# A minibinder against Methanococcus kynurenine formamidase

The binder covers a patch of β-strands and neighbouring loops on kynurenine formamidase from Methanococcus, where phenylalanines lie alongside polar and charged side chains. The 63-residue starting design meets this surface with three strands and a helix. All structures and binding outcomes here come from computation, and none has been measured.

Target sequence: MVEERIINLSHEIKNFVYPNDPEFIVKTKKNGKYSVSELNMGVHTGTHIDYPMHVGLTNEKFENVFGKGYCVSLENMNDFFKNAPKNLEILLIKTDFSKYWEDPEYFEKECDIENHVEKLISMNLKAVGIDCCSIGNFSVHEKLLSSKIKIIENMKNLEILENKTFKFFGFPLNIEKIDGSPINAVAFL

Starting binder sequence: MEPKYAMTVRLSDDGRQWIVDLRHDDDGHIEYLTFYFANVPEGRALLRAFLKEARRAIRAENA

Co-folded model of the target and the binder:
């Protein structure tokens, strides 16, 4: 039986933007034989990571995000806490809202993990990821980020990882003094 | 037939980054993934961990 073992978790970045966030714009010019482009975008557009600056806190030293991962569906969170894998570093929460990606309806499909935040903090995770446009309200963001837990939003393909352990690798852009970044994320089963 | 995954690893022209290109061919649907690793001790350690996992997965998938 053939199964997929390298799972791309990041959407292609395009002009599909949360309401009132900065527009995605590419301007290309010829420079001799080369094409040279300017990119304008919000740093929370597409699959992205939130940093403490997003909620008015001070950022940590830049680092890539990698480690032992597990994926759980949102409706199964309470059962997950009873039997969580040991030494888990990254938790991905599957909502299945990625099926609405590029449909304007997608941005209306917010989720809320507020009831789970304290338990997530107790797990000493490096990051929590989700396949919808927001993990929760300001309080959820603030509690996670102040606890040094990074947040990854707008992920895809989490259904392939549900109830499995894997190796997670996330590569944000290394941009000085910024509240978030696009992230290129992959899982190895 | 082409393998489902092909991977190349190269050093950037300025020597500052290692570049890993993955090409995935899913029955004619081609996907490209590219990853960058700073050419410093921490980046090279991450590159080694990444390549270990990628090579294991590619061998299993192409077998």
């Amino acid at each position: 039986m053939v199964e997929e073992r390298i799972i791309n978790l990041s959407h292609e970045i395009k002009n599909f933007v949360y309401p009132n966030d900065p527009e995605f714009i590419v301007k290309t010019k010829k420079n001799g034989k080369y094409s040279v482009s300017e990119l304008n975008m919000g740093v929370h557009t597409g699959t992205h990571i939130d940093y403490p600056m997003h909620v008015g806190l001070t950022n940590e030293k830049f680092e890539n995000v990698f480690g032992k991962g597990y994926c759980v569906s949102l409706e199964n969170m309470n059962d997950f806490f009873k039997n969580a894998p040991k030494n888990l570093e990254i938790l991905l929460i599957k909502t299945d809202f990625s099926k609405y990606w590029e449909d304007p309806e997608y941005f209306e499909k917010e989720c809320d993990i507020e009831n789970h935040v304290e338990k997530l903090i107790s797990m000493n995770l490096k990051a929590v990821g989700i396949d919808c446009c927001s993990i929760g309200n300001f309080s959820v963001h603030e509690k996670l980020l102040s606890s040094k837990i990074k947040i990854i939003e707008n992920m895809k393909n989490l259904e392939i990882l549900e109830n499995k352990t894997f190796k997670f690798f996330g590569f944000p852009l290394n941009i000085e003094k910024i509240d978030g970044s696009p992230i290129n994320a992959v899982a190895f089963l | 037939m082409e393998p489902k995954y092909a991977m190349t690893v190269r050093l950037s022209d300025d020597g500052r980054q290692w570049i890993v290109d993955l090409r995935h061919d899913d029955d004619g649907h081609i996907e490209y993934l590219t990853f960058y690793f700073a050419n410093v001790p921490e980046g090279r350690a991450l590159l080694r961990a990444f390549l270990k996992e990628a090579r294991r997965a590619i061998r299993a998938e192409n077998a």

Each variant is built on the running best, initially the starting design, and compared with it.

## The third strand and the end of the helix

Engineered into the starting design, isoleucine in place of Leu33 loosens predicted binding. Both side chains rest against the target's Asn8, but two other third-strand contacts disappear: Glu31's hydrogen bond to that asparagine and Phe35's packing on the target's Asn184. Branching closer to the backbone may nudge the strand out of position. Leu33 stays.

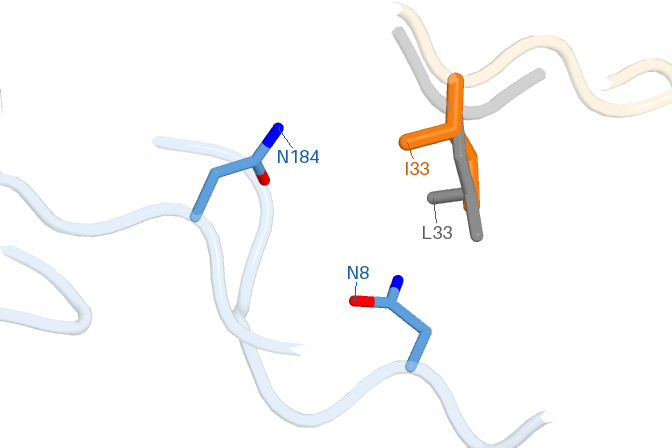
Isoleucine in place of Leu33 near the target's Asn8 and Asn184, with the old side chain gray, the new one orange and target residues blue. Only one of the repeated predictions is pictured each time, with dashes for its possible hydrogen bonds; a bond that most other predictions lack is treated as absent in the text.

Leucine in place of Ala60, near the end of the helix, hardly moves predicted binding. Either residue touches the target's Arg5, and the extra bulk finds no new partner. The alanine is kept.

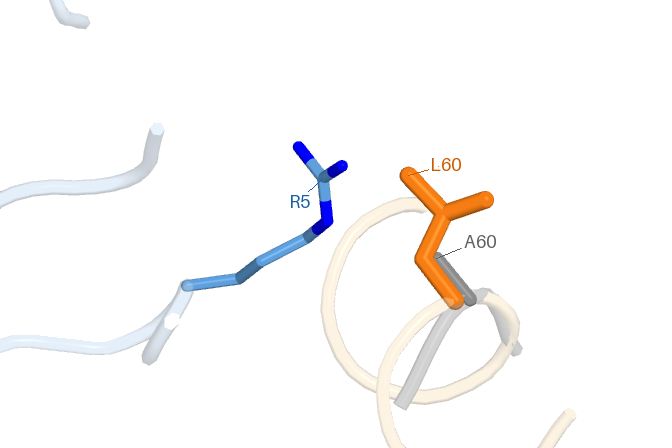
Leucine in place of Ala60, beside the target's Arg5.

If serine is introduced in place of Thr34, binding is expected to stay about the same. This third-strand position hydrogen-bonds to the target's Asn184 through its backbone, which serine does equally well. New contacts from the binder's Glu61 to the target's Glu4 and Arg5 bring no evident benefit, and Thr34 remains.

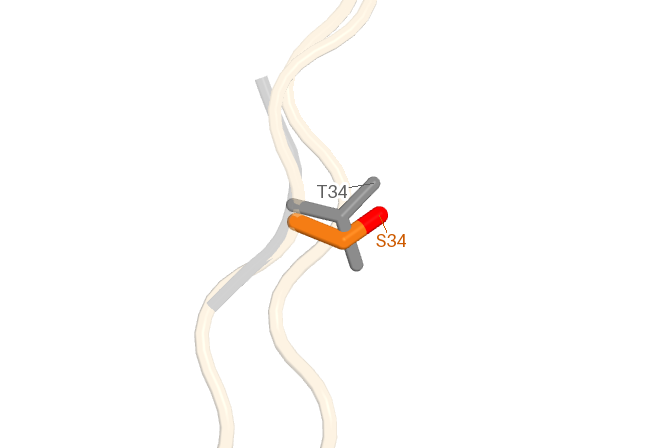
Serine in place of Thr34, with no target residue near enough to be drawn.

The likely effect of leucine in place of Phe35 is weaker binding. The original ring reaches from the third strand to the target's Phe171, Asn184 and Val186. With leucine, the complex cannot be modelled reliably, so its contacts are unknown, but a smaller, non-aromatic side chain plausibly fills this space less well. The substitution is dropped.

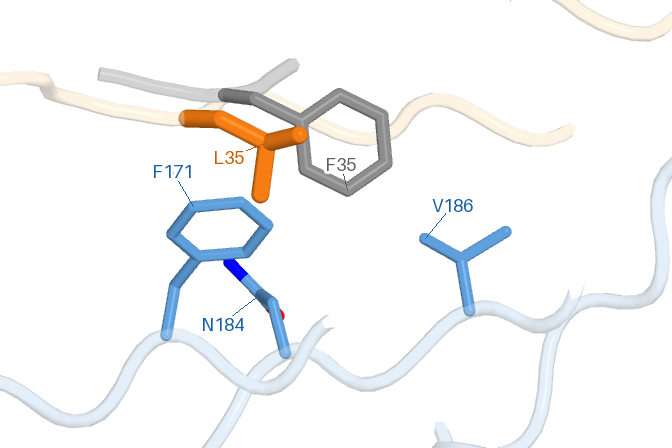
Leucine in place of Phe35, with the target's Phe171, Asn184 and Val186.

## The helix face and the nearby strand

Carrying serine in place of Ala49 and valine in place of Ala57, the binder improves in predicted binding. Both sit on the helix. Ser49 lies against the target's Phe169, as alanine did. Val57 keeps the contacts with the target's Arg5 and Ile6 and adds Glu4 and Phe188, while the binder's Ala60 leaves Arg5. Fuller packing by valine is a plausible cause, but neither substitution is tested alone. The pair enters the running best.

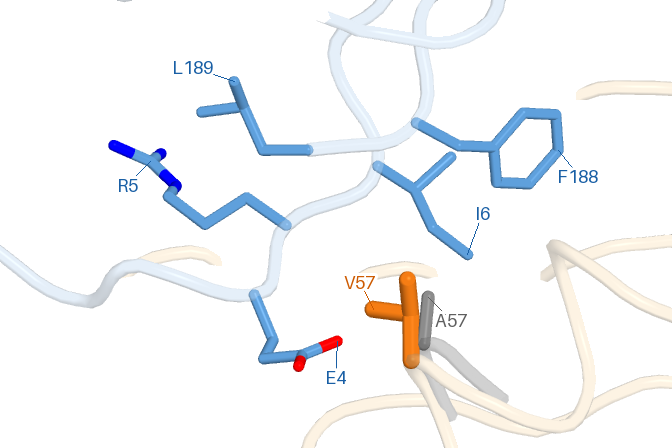
Valine in place of Ala57, among the target's Glu4, Arg5, Ile6, Phe188 and Leu189.

With histidine in place of Arg56, predicted affinity decreases. In the running best, this helix arginine forms a salt bridge with the target's Glu4 and a hydrogen bond to the backbone of its Leu189. Histidine touches and hydrogen-bonds to Glu4 but loses Leu189, probably because it is shorter and mostly uncharged. Arg56 is retained.

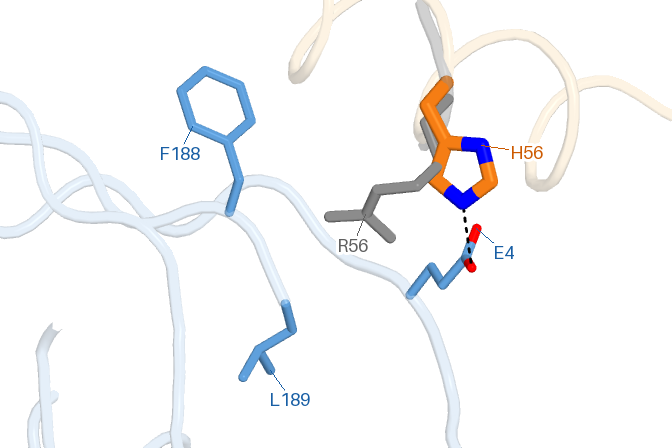
Histidine in place of Arg56, near the target's Glu4, Phe188 and Leu189.

Built into the running best, valine in place of Phe35 greatly loosens modelled binding. Of the ring's three target partners, only Phe171 remains. The binder's Leu33 shifts from the target's Asn8 to Asn184 and Val186, and the hydrogen bonds from the binder's Glu31 and Thr34 are lost. Taken with the leucine result, this suggests that the large ring seats the whole third strand. Phe35 stays.

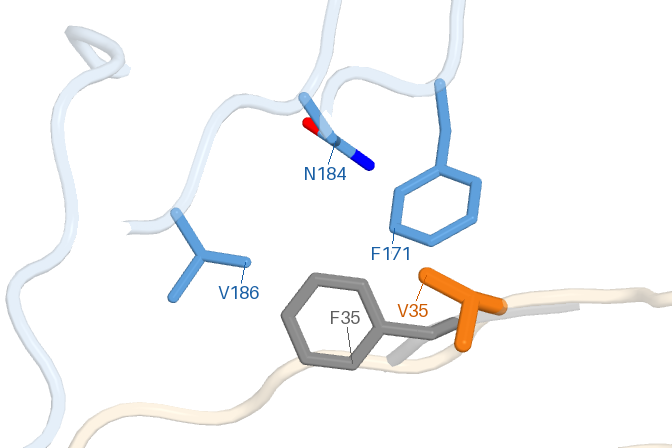
Valine in place of Phe35, with the target's Phe171, Asn184 and Val186.

Tryptophan in place of Arg56 severely impairs predicted binding. No dependable arrangement of the complex emerges. A rigid, neutral ring seems a poor replacement for the flexible, charged chain that links the target's Glu4 and Leu189, and it is not adopted.

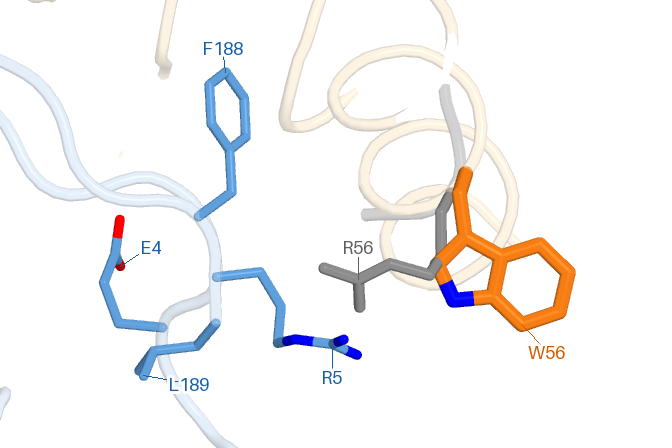
Tryptophan in place of Arg56, near the target's Glu4, Arg5, Phe188 and Leu189.

## The polar rim

If arginine is introduced in place of Glu61, binding is predicted to improve. The glutamate, at the end of the helix, lies against the target's Glu4, putting two negative charges together. Arginine keeps that contact, packs against the target's Val2 and hydrogen-bonds to its backbone. Better charge matching and longer reach probably outweigh the loss of a hydrogen bond from the binder's Tyr5 to the backbone of the target's Ile6. Arg61 joins the running best.

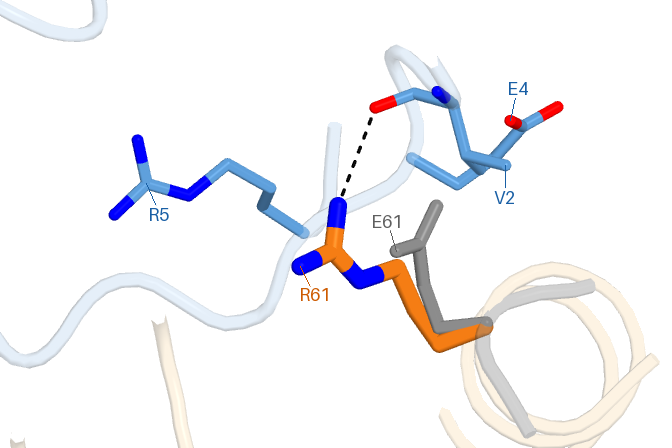
Arginine in place of Glu61, beside the target's Val2, Glu4 and Arg5.

The computed effect of asparagine in place of Glu31 is weaker binding. From the third strand, glutamate hydrogen-bonds to the target's Asn8 and pairs with the charge of its Lys156. Asparagine, shorter and neutral, holds no lasting contact with the target, so both length and charge may matter. Glu31 is kept.

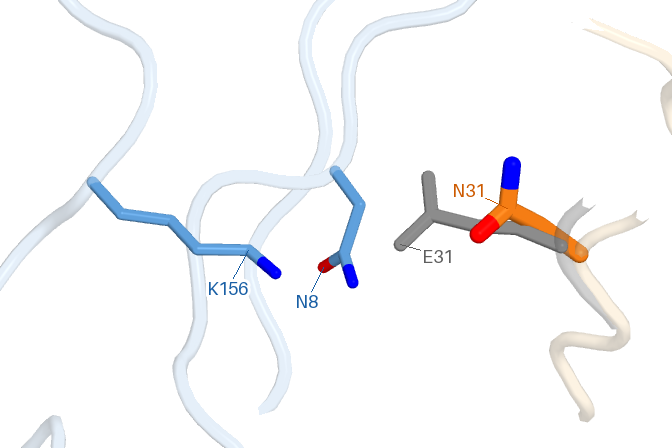
Asparagine in place of Glu31, with the target's Asn8 and Lys156.

Carrying glutamine in place of Asp26, the binder is essentially unchanged in predicted binding. The second-strand aspartate forms a salt bridge with the target's Arg5, whereas glutamine only grazes the target's Arg5 and Ile160. This charge pair apparently contributes little, as is common where water competes for the charges. Asp26 remains.

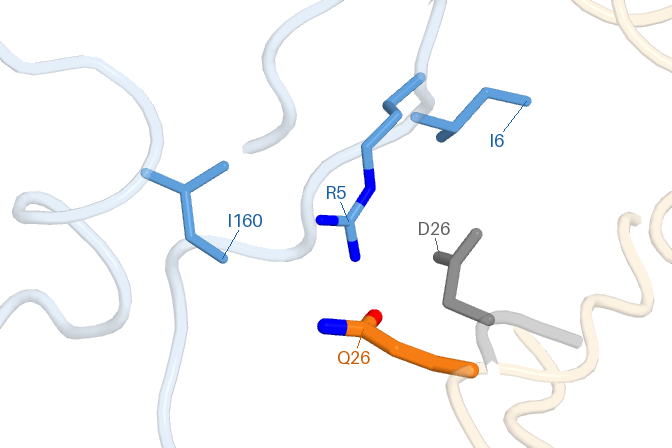
Glutamine in place of Asp26, near the target's Arg5, Ile6 and Ile160.

## The aromatic patch and the surface around Ile6

With isoleucine in place of Leu46 and threonine in place of Glu53, predicted affinity falls sharply. In the running best, Leu46 covers the target's Asn64, Phe66 and Phe169, while Glu53 lies along its Lys167, Phe169 and Phe188. The variant gives no trustworthy model of the complex. Both new residues are β-branched, which helices tend to disfavor, but the loss cannot be assigned to either alone. Neither is kept.

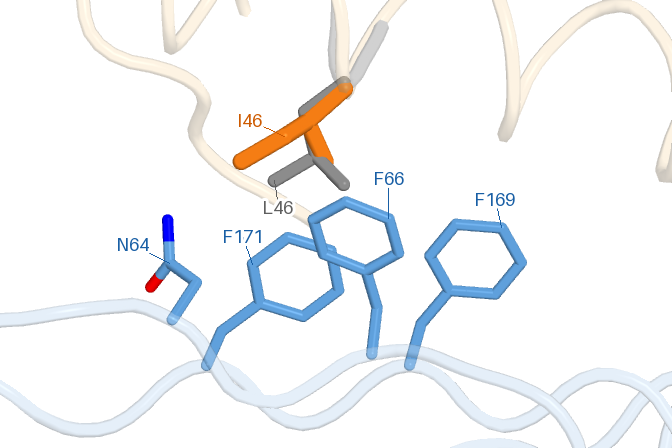
Isoleucine in place of Leu46, with the target's Asn64, Phe66, Phe169 and Phe171.

Engineered into the running best, isoleucine in place of Arg56 loosens predicted binding by a wide margin. By this stage, arginine's one steady interaction is its hydrogen bond to the backbone of the target's Leu189. Isoleucine has no side-chain donor and finds no stable contact of its own. The arginine stays.

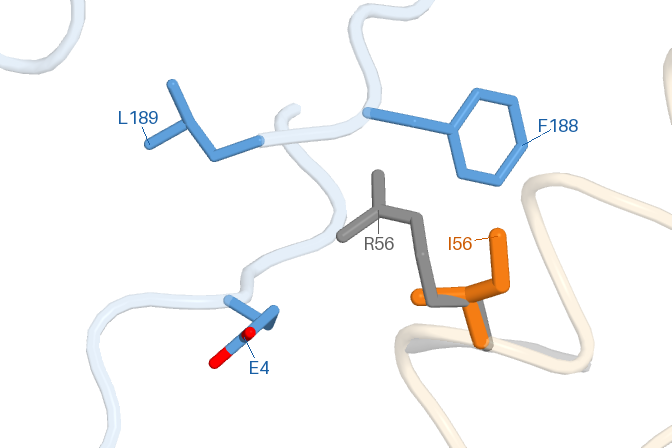
Isoleucine in place of Arg56, near the target's Glu4, Phe188 and Leu189.

Leucine in place of His24 greatly improves predicted binding. This second-strand histidine only brushes the target's Ile6, whereas leucine packs against it, joining the binder's Tyr5, Leu22 and Val57. Replacing a polar ring with hydrocarbon probably completes a hydrophobic cluster around Ile6. Leu24 is carried forward.

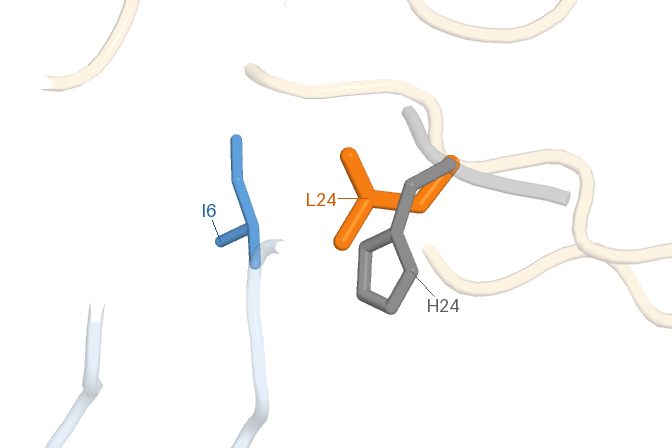
Leucine in place of His24, beside the target's Ile6.

If asparagine is introduced in place of Leu33 together with alanine in place of Leu46, binding is expected to weaken. Asn33 trades packing on the target's Asn8 for hydrogen bonds to its Asn8 and Asn184. Ala46 still touches the target's Phe66 but loses Asn64 and Phe169. The binder's Glu31 and Ser49 also stop packing against the target's Asn8 and Phe169, respectively. The new bonds seem not to repay the lost packing, though the two effects cannot be separated. Both leucines stay.

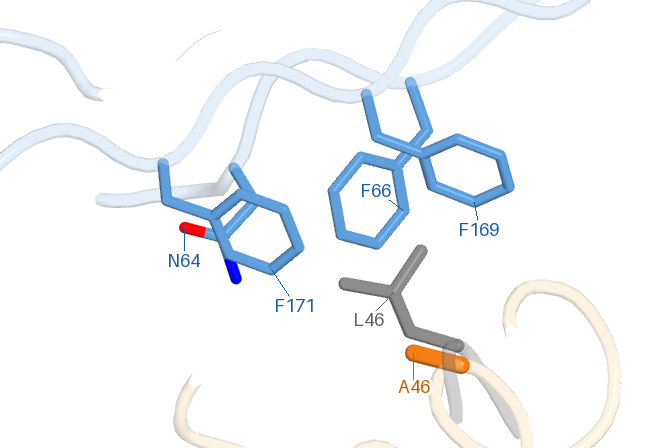
Alanine in place of Leu46, with the target's Asn64, Phe66, Phe169 and Phe171.

The likely effect of aspartate in place of Glu53 is that binding weakens. Aspartate still touches the target's Lys167 and Phe188, and gains a salt bridge with the lysine, but no longer reaches Phe169. Glutamate's extra methylene thus appears more useful than the charge pair, and it also suits a helix better. Glu53 is retained.

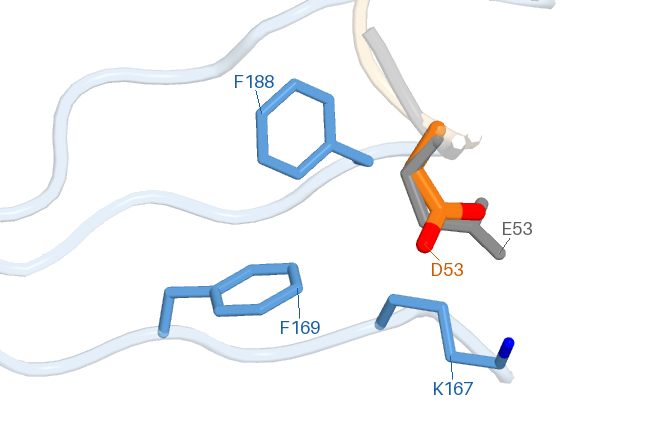
Aspartate in place of Glu53, with the target's Lys167, Phe169 and Phe188.

Carrying glutamine in place of Arg56, the binder is impaired in modelled binding. Glutamine loses the bond to the target's Leu189 and makes no persistent contact, while the binder's Arg61 leaves the target's Glu4. The binder's Tyr5 regains its hydrogen bond to the target's Ile6, and Glu53 pairs with the target's Lys167, but these do not compensate. As with the other replacements here, arginine's reach and charge seem to be missed, and it is kept.

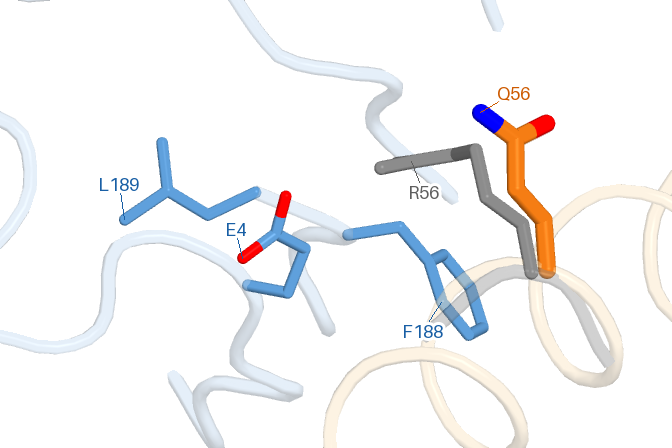
Glutamine in place of Arg56, near the target's Glu4, Phe188 and Leu189.

## The complete interface

The best design overall carries Leu24, Ser49, Val57 and Arg61. It is predicted to bind far better than the starting design, and its interface is modelled with confidence.

Final binder sequence: MEPKYAMTVRLSDDGRQWIVDLRLDDDGHIEYLTFYFANVPEGRALLRSFLKEARRVIRARNA

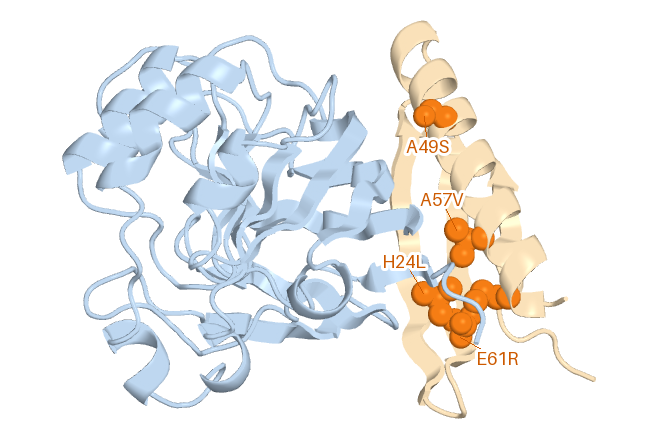
The final complex, with the target pale blue, the binder pale orange and side chains that differ from the start as orange spheres.

The predictions favor hydrophobic cover over the target's Ile6, especially leucine at binder position 24, and an aromatic ring at 35 against the target's Phe171 and Val186. Along the helix, they support keeping Leu46 and the full length of Glu53 over the target's phenylalanines, although position 46 changes only in paired substitutions. Valine at 57 is likewise favored only in company with Ser49.

At the rim, the models prefer long, charged side chains: arginine at 56 and 61 to reach the target's backbone at Leu189 and Val2, and glutamate at 31 facing its Asn8. Binder positions 26, 34 and 60 tolerate the replacements tried. The predictions argue against shrinking Phe35, shortening Glu31 or Glu53, replacing Arg56, putting isoleucine at 33, or giving up packing in exchange for a new polar contact.